The nanobody studied here covers a patch of helices and loops on nucleoside diphosphate kinase from Megamimivirinae, a surface that mixes acidic, basic and aromatic side chains. All structures and outcomes below are computed rather than measured, so real binding may differ.

Target sequence: MQRTLVLIKPDAFERSLVAEIMGRIEKKNFKIVSMKFWSKAPRNLIEQHYKEHSEQSYFNDNCDFMVSGPIISIVYEGTDAISKIRRLQGNILTPGTIRGDLANDIRENLIHASDSEDSAVDEISIWFPETKMETDN

Starting nanobody: EVQLVESGGGLVKPGGSLRLSCAASGFTFSDYRMAWFRQAPGKEREFVSKIYKSGGTEYADSVKGRFTISRDNAKNSLYLQMNSLRAEDTAVYYCARVASKDLGEFVIWGQGTLVTVSS

Here is the predicted structure of the unmutated complex.
């Protein structure tokens, strides 16, 4: 059983697509292990999440977007959850995927999903630090 | 300034071996995933291998079992050990720093080092 981090982004809330996105993931039999609603995410958590992009010209614009409205952070669990949920996320050009069916933009693209085990561990620790610290004690 | 400088390319016979090195500077090397890509003449640049911060690795199917990626964080260096080389491995090999694909793929490239596998 593998765990991955998903963020439902502010544009999904603005466009009333939250239930549709979560429903697509749920239909693939992935379990929600942890979930937090953020009416406005702390900017420092968003900056940590996107640290690999911190040198890019779009970094501040993306951080502004991610704190512009509500988000949900979710830990999903299931067999090959990282690769399977990434495939379901897809891209704007791939019909049948969340982004291909629903997204209108490359950056405002509804959903984030961890792209590796290394990233999943790191991202879960950012958004759910209390779980990690409890297990380390 | 981010810099990636490859070395170790050259001419080698089929079945031979080469070890490529990449010296990285201008960033905290241990914080980033790193990769090798290659580009043969007239072809698109293609993925060869990736190594994560934690040491996990990925390989293209065409090189699995023959190539080994590694990193030395103390020396800010990335390596590619290439064994059992074939003519089809002839390409310019690029060291790369790769960011998450969530915002679109962003890659910082080195200058490349030429590997020629020929009789």

Numbering is sequential along each chain and follows no antibody scheme. Each round makes substitutions in the binding loops (CDRs) of the running best, initially the starting nanobody.

## Round 1: L103R

With L103R in CDR3, predicted binding comes out weaker than for the running best. A hydrophobic side chain becomes charged, but neither design is placed reliably on the target, so contacts cannot explain the result.

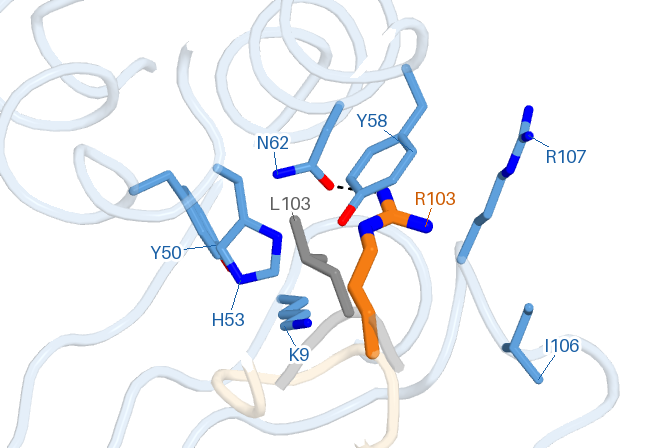
L103R near target Y50, H53 and Y58, with the old side chain gray, the new one orange and target residues blue. The close-ups each come from a single predicted structure, whose polar contacts are dashed; the text goes by what most predictions agree on, which may be fewer bonds.

## Round 2: R33W+F106L

Following R33W+F106L, modelled binding is reduced. CDR1 trades a positive charge for a bulky ring, while CDR3 loses a ring. The pose remains uncertain, and neither substitution can be blamed alone.

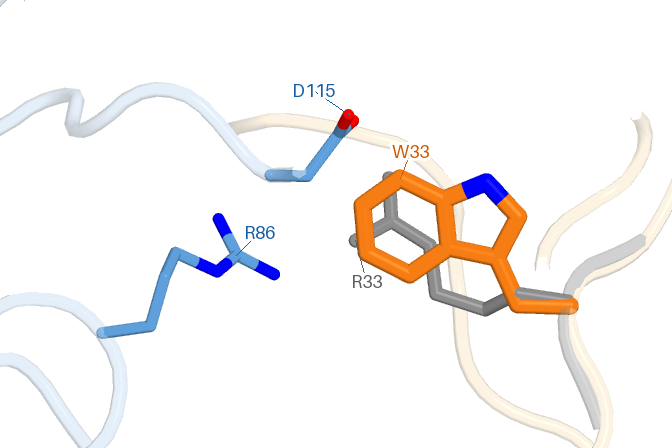
R33W near target R86 and D115, with the old binder laid onto the new pose.

## Round 3: D31Q

For binding to the target, D31Q is predicted to be harmful. It replaces a CDR1 acid with a longer, neutral amide, with no dependable pose to show why that matters.

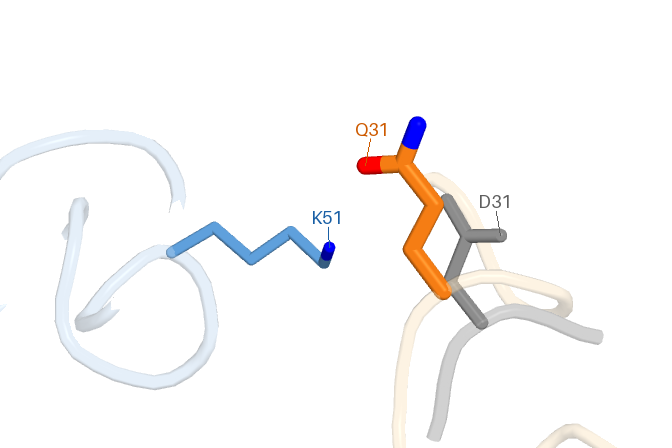
D31Q beside target K51.

## Round 4: Y52R

Y52R yields a binder expected to grip the target less firmly than the running best. A flexible cation replaces an aromatic ring in CDR2, and the contacts of both are unresolved.

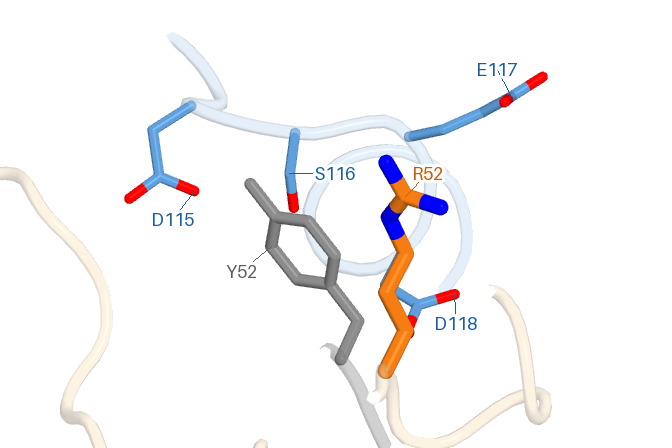
Y52R near target D115, S116, E117 and D118.

## Round 5: Y52V+L103V

Carrying Y52V+L103V, the binder is impaired in computed binding. Both side chains shrink to valine, but the placement is too doubtful to identify any lost packing.

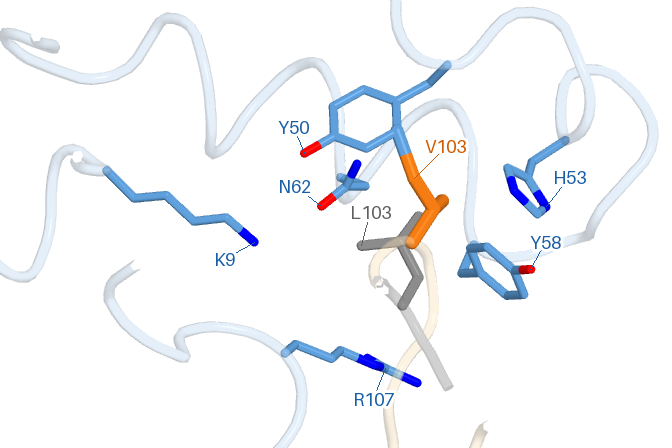
L103V near target Y50, H53 and Y58.

## Round 6: R33G+A99S

With R33G+A99S, predicted binding comes out weaker. CDR1 loses a side chain and CDR3 gains a hydroxyl, again without trustworthy contacts. The starting nanobody remains the running best.

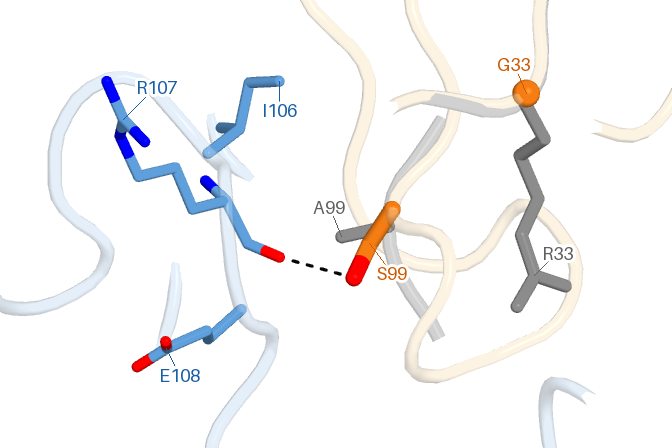
R33G+A99S with target I106, R107 and E108, the old binder laid onto the new pose.

## Round 7: S54R

Following S54R, modelled binding is enhanced, and the substitution is kept. The binder now adopts a credible pose. In CDR2, R54 rests against target D118, hydrogen-bonds to it through its own backbone, and forms a salt bridge with target D122. A long, positive side chain plausibly anchors the loop to this acidic helix.

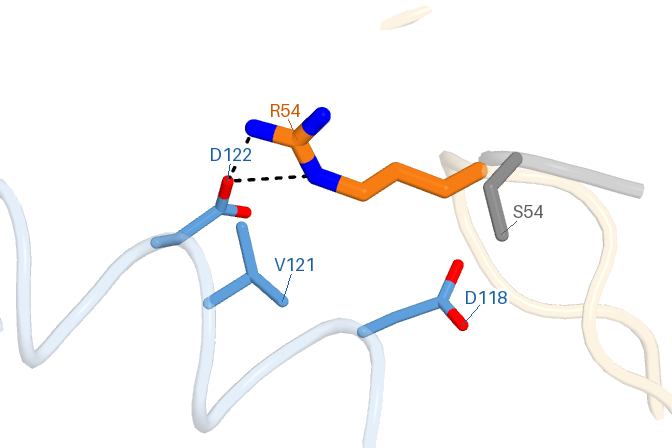
S54R beside target D118, V121 and D122.

## Round 8: F106A

For binding to the target, F106A is predicted to be beneficial, and it carries forward. Both phenylalanine and alanine lie against target Q56, so the contacts do not explain the gain, though the ring appears dispensable.

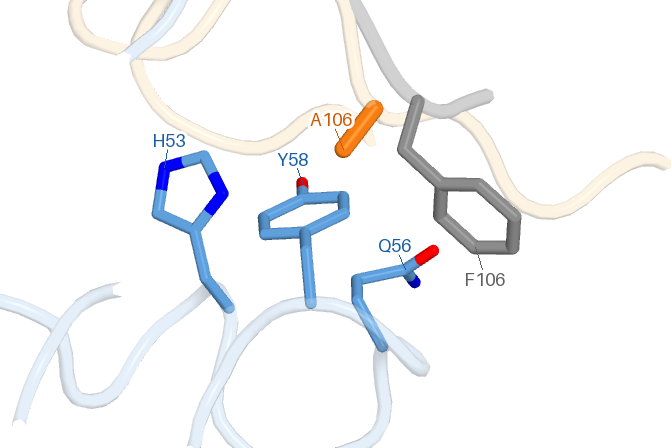
F106A near target H53, Q56 and Y58.

## Round 9: Y32E

Y32E yields a binder expected to hold the target less firmly, and it is dropped. The CDR1 tyrosine packs against target E52, whereas glutamate puts a like charge beside it, probably causing repulsion. Binder D31 also loses its salt bridge with target K51, which now sits near the binder's positive K53.

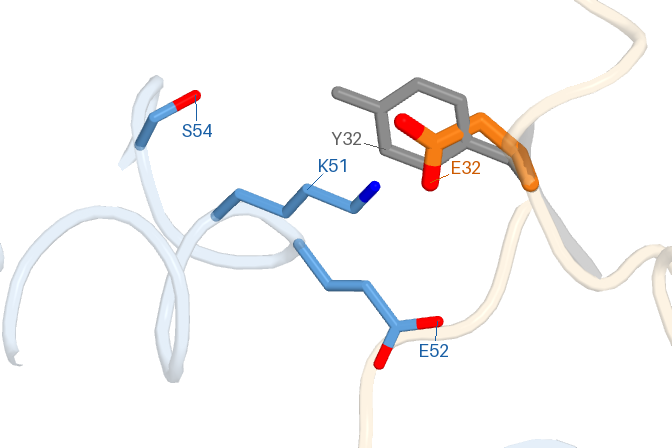
Y32E beside target K51, E52 and S54.

## Round 10: K101R+L103F

Carrying K101R+L103F, the binder is improved in computed binding and becomes the running best. K101 only grazes target R86 and D115. R101 hydrogen-bonds to both through its backbone and engages D115 with a salt bridge and a further hydrogen bond, though it lies near the positive R86.

F103 meets the same target residues as leucine (Y50, H53, Y58, N62 and R107), and its ring may suit this aromatic pocket better. The pair shares the credit, which comes despite binder D102 losing salt bridges to target K9 and R99 and a hydrogen bond to target Y50.

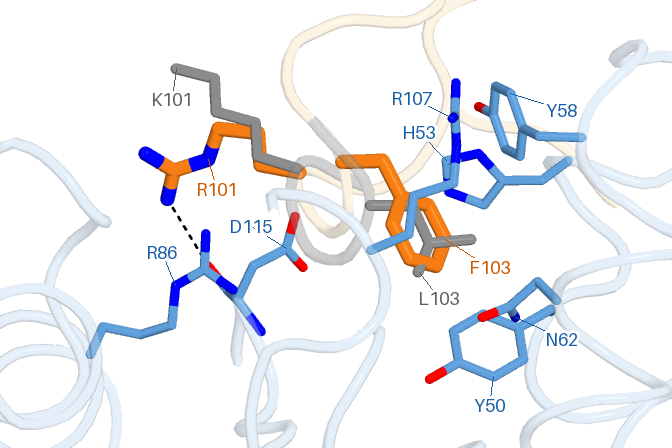
K101R+L103F among target Y50, H53, Y58, R86 and D115.

## Round 11: R54D

With R54D, predicted binding comes out far weaker, so arginine stays. In the running best, R54 forms salt bridges with target D118 and D122 and leans on V121. Aspartate would face those acids with a like charge, which may be why the variant has no reliable pose.

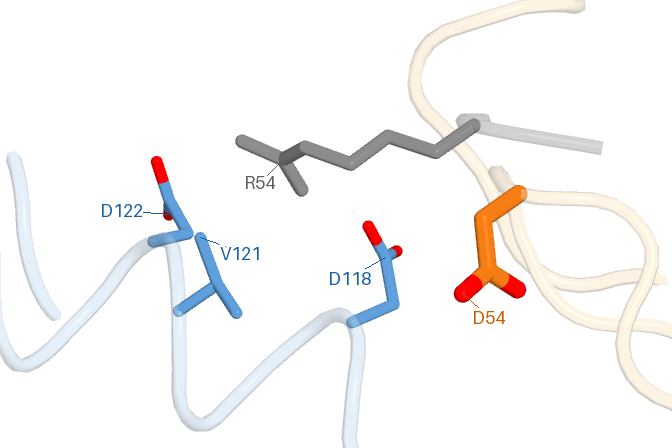
R54D beside target D118, V121 and D122.

## Round 12: R33Y

Following R33Y, modelled binding is sharply reduced, and the substitution is discarded. Binder R33 pairs with target E52 and D115 and hydrogen-bonds to S119. Neutral tyrosine cannot form those salt bridges, a likely reason the placement becomes uncertain.

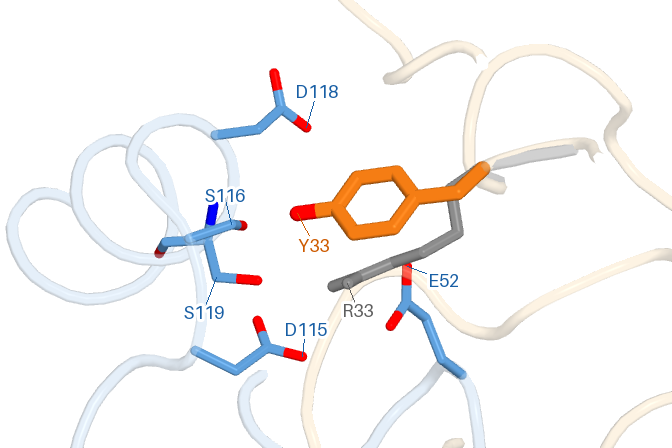
R33Y near target E52, D115 and S119, with the variant laid onto the earlier design's pose.

## Round 13: Y32L+I108V

For binding to the target, Y32L+I108V is predicted to be very harmful, and neither is kept. Leucine still touches target E52 but lacks tyrosine's hydrogen bond to the backbone of target K51. V108 gives up isoleucine's faint contact with target E55. Binder R33 also loses its bond to target S119, and binder K53 approaches the like-charged target K51. The missing hydroxyl may matter, but its effect is not isolated.

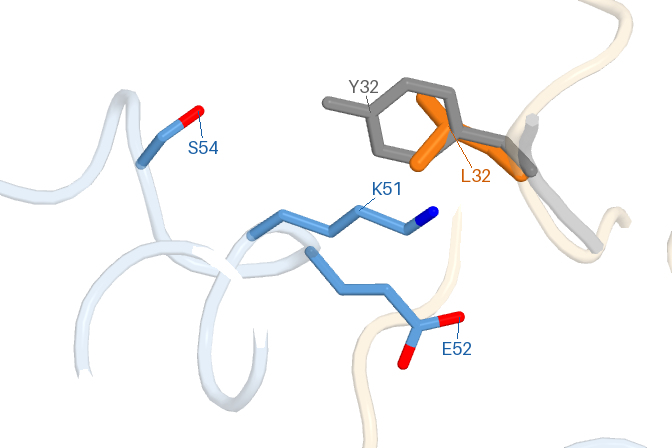
Y32L beside target K51, E52 and S54.

## Round 14: F103D

F103D yields a binder expected to grip far less firmly, so phenylalanine stays. Aspartate abandons the ring's contacts and rests on target I106 instead. Nearby bonds shift: binder S100 switches from target H53 to D115, binder R101 lets go of target R86, and binder D102 regains its salt bridge with target K9. A small acid seems a poor fit for the aromatic pocket.

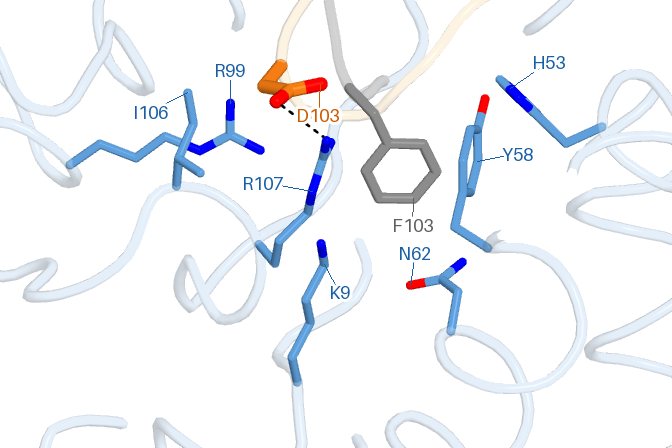
F103D near target H53, Y58, N62, I106 and R107.

## Round 15: S100R+R101D

Carrying S100R+R101D, the binder is improved in computed binding, and both carry forward. R100 keeps serine's backbone hydrogen bonds to target E52 and H53, though not its side-chain bond to H53. Reaching much farther, it hydrogen-bonds to target H49, packs along H49, H112, D115 and S119, and forms a salt bridge with E123.

D101 keeps the backbone bonds at its position and trades a salt bridge with target D115 for one with R86, formerly a like-charged neighbour. Binder D102 gains packing against target H53, while binder R33 loses its bridge to target E52. Better charge matching and broader contact probably help, but neither substitution is tested alone.

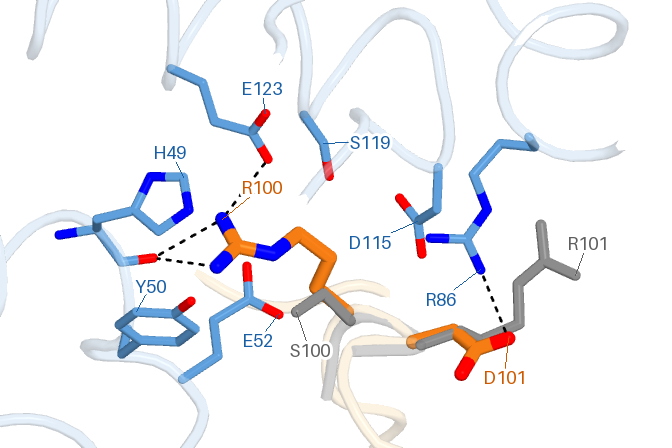
S100R+R101D among target H49, R86, D115, S119 and E123.

## Round 16: D102N

With D102N, predicted binding comes out far weaker, so aspartate stays. D102 sits against target Y50 and H53 and hydrogen-bonds to H53 and H112, whereas the similarly sized asparagine makes no lasting contact. Binder R100 loses its packing against target S119, and binder D101 its backbone bond to target R86, although binder R33 recovers target E52. The carboxylate may help hold this loop in place.

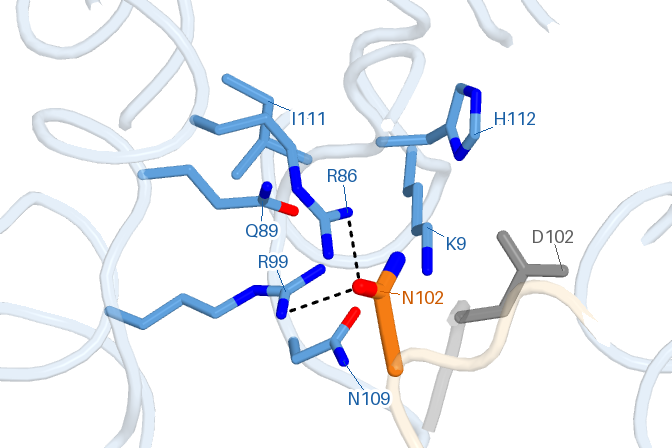
D102N near target K9, R86, R99 and H112.

## Round 17: R100P+R101I position check: R100P+D101I

Following R100P+D101I, modelled binding is greatly reduced, and the pair is rejected. The variant has no convincing pose. Neither new side chain can replace the salt bridges to target E123 and R86, and proline also restricts the backbone and removes its hydrogen-bond donor. Either substitution could be responsible.

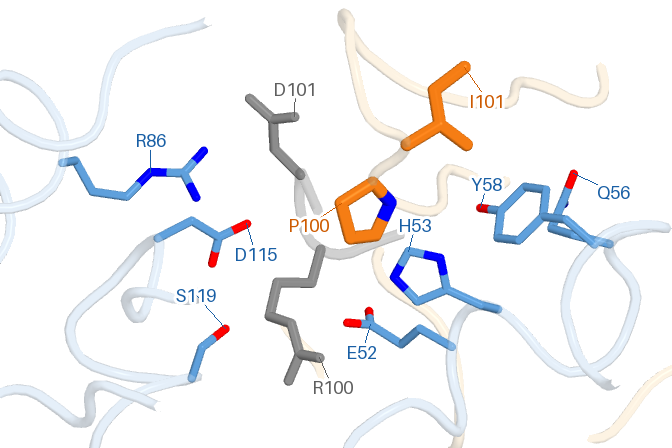
R100P+D101I near target E52, H53, R86 and D115.

## Round 18: R54K

For binding to the target, R54K is predicted to be very harmful, and arginine is retained. Lysine keeps the charge but only brushes target D118 and D122, without arginine's salt bridges, hydrogen bonds or packing against V121. The broad guanidinium group, with its several donors, appears to supply what charge alone cannot.

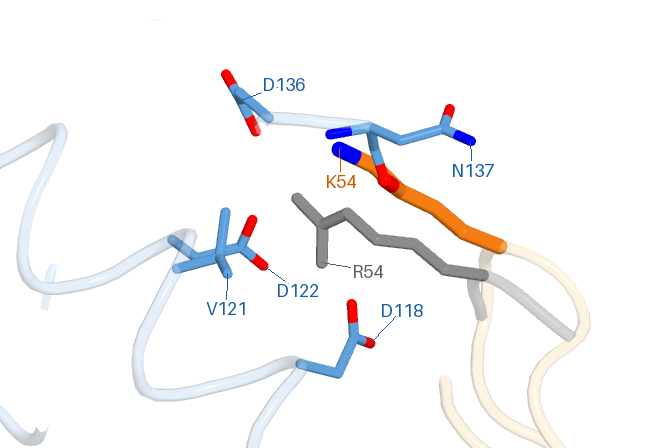
R54K beside target D118, V121 and D122.

## What the target wants

The best design overall comes from round 15. It carries S54R+S100R+K101D+L103F+F106A relative to the start and is predicted to bind far better, with moderate confidence in the modelled interface.

Final nanobody: EVQLVESGGGLVKPGGSLRLSCAASGFTFSDYRMAWFRQAPGKEREFVSKIYKRGGTEYADSVKGRFTISRDNAKNSLYLQMNSLRAEDTAVYYCARVARDDFGEAVIWGQGTLVTVSS

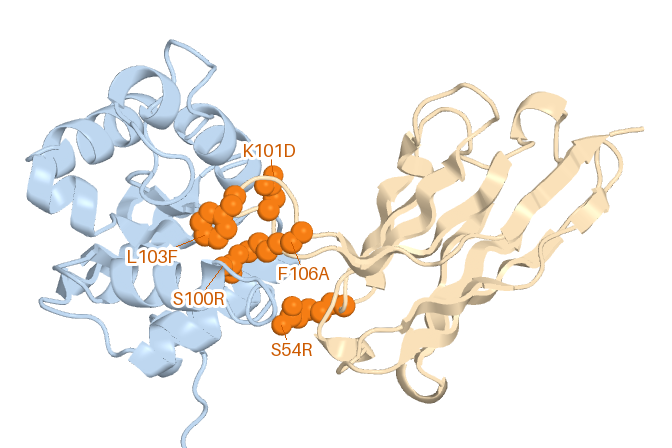
The final complex, with the target pale blue, the binder pale orange and side chains that differ from the start as orange spheres.

The predictions favor arginine at binder position 54, facing target D118 and D122, and at 33, facing target D115 and S119. Tyrosine is preferred at binder position 32, against target E52. In CDR3 they favor R100 and D101 together, matched to target E123 and R86, then aspartate at 102 for target H53 and H112, and phenylalanine at 103 among target Y50, H53 and Y58. A small alanine suffices at binder position 106.

They argue against acids at binder positions 32, 54 and 103, against tyrosine at 33, and against proline plus isoleucine at 100 and 101. Even conservative swaps, lysine at 54 or asparagine at 102, are expected to cost much of the binding.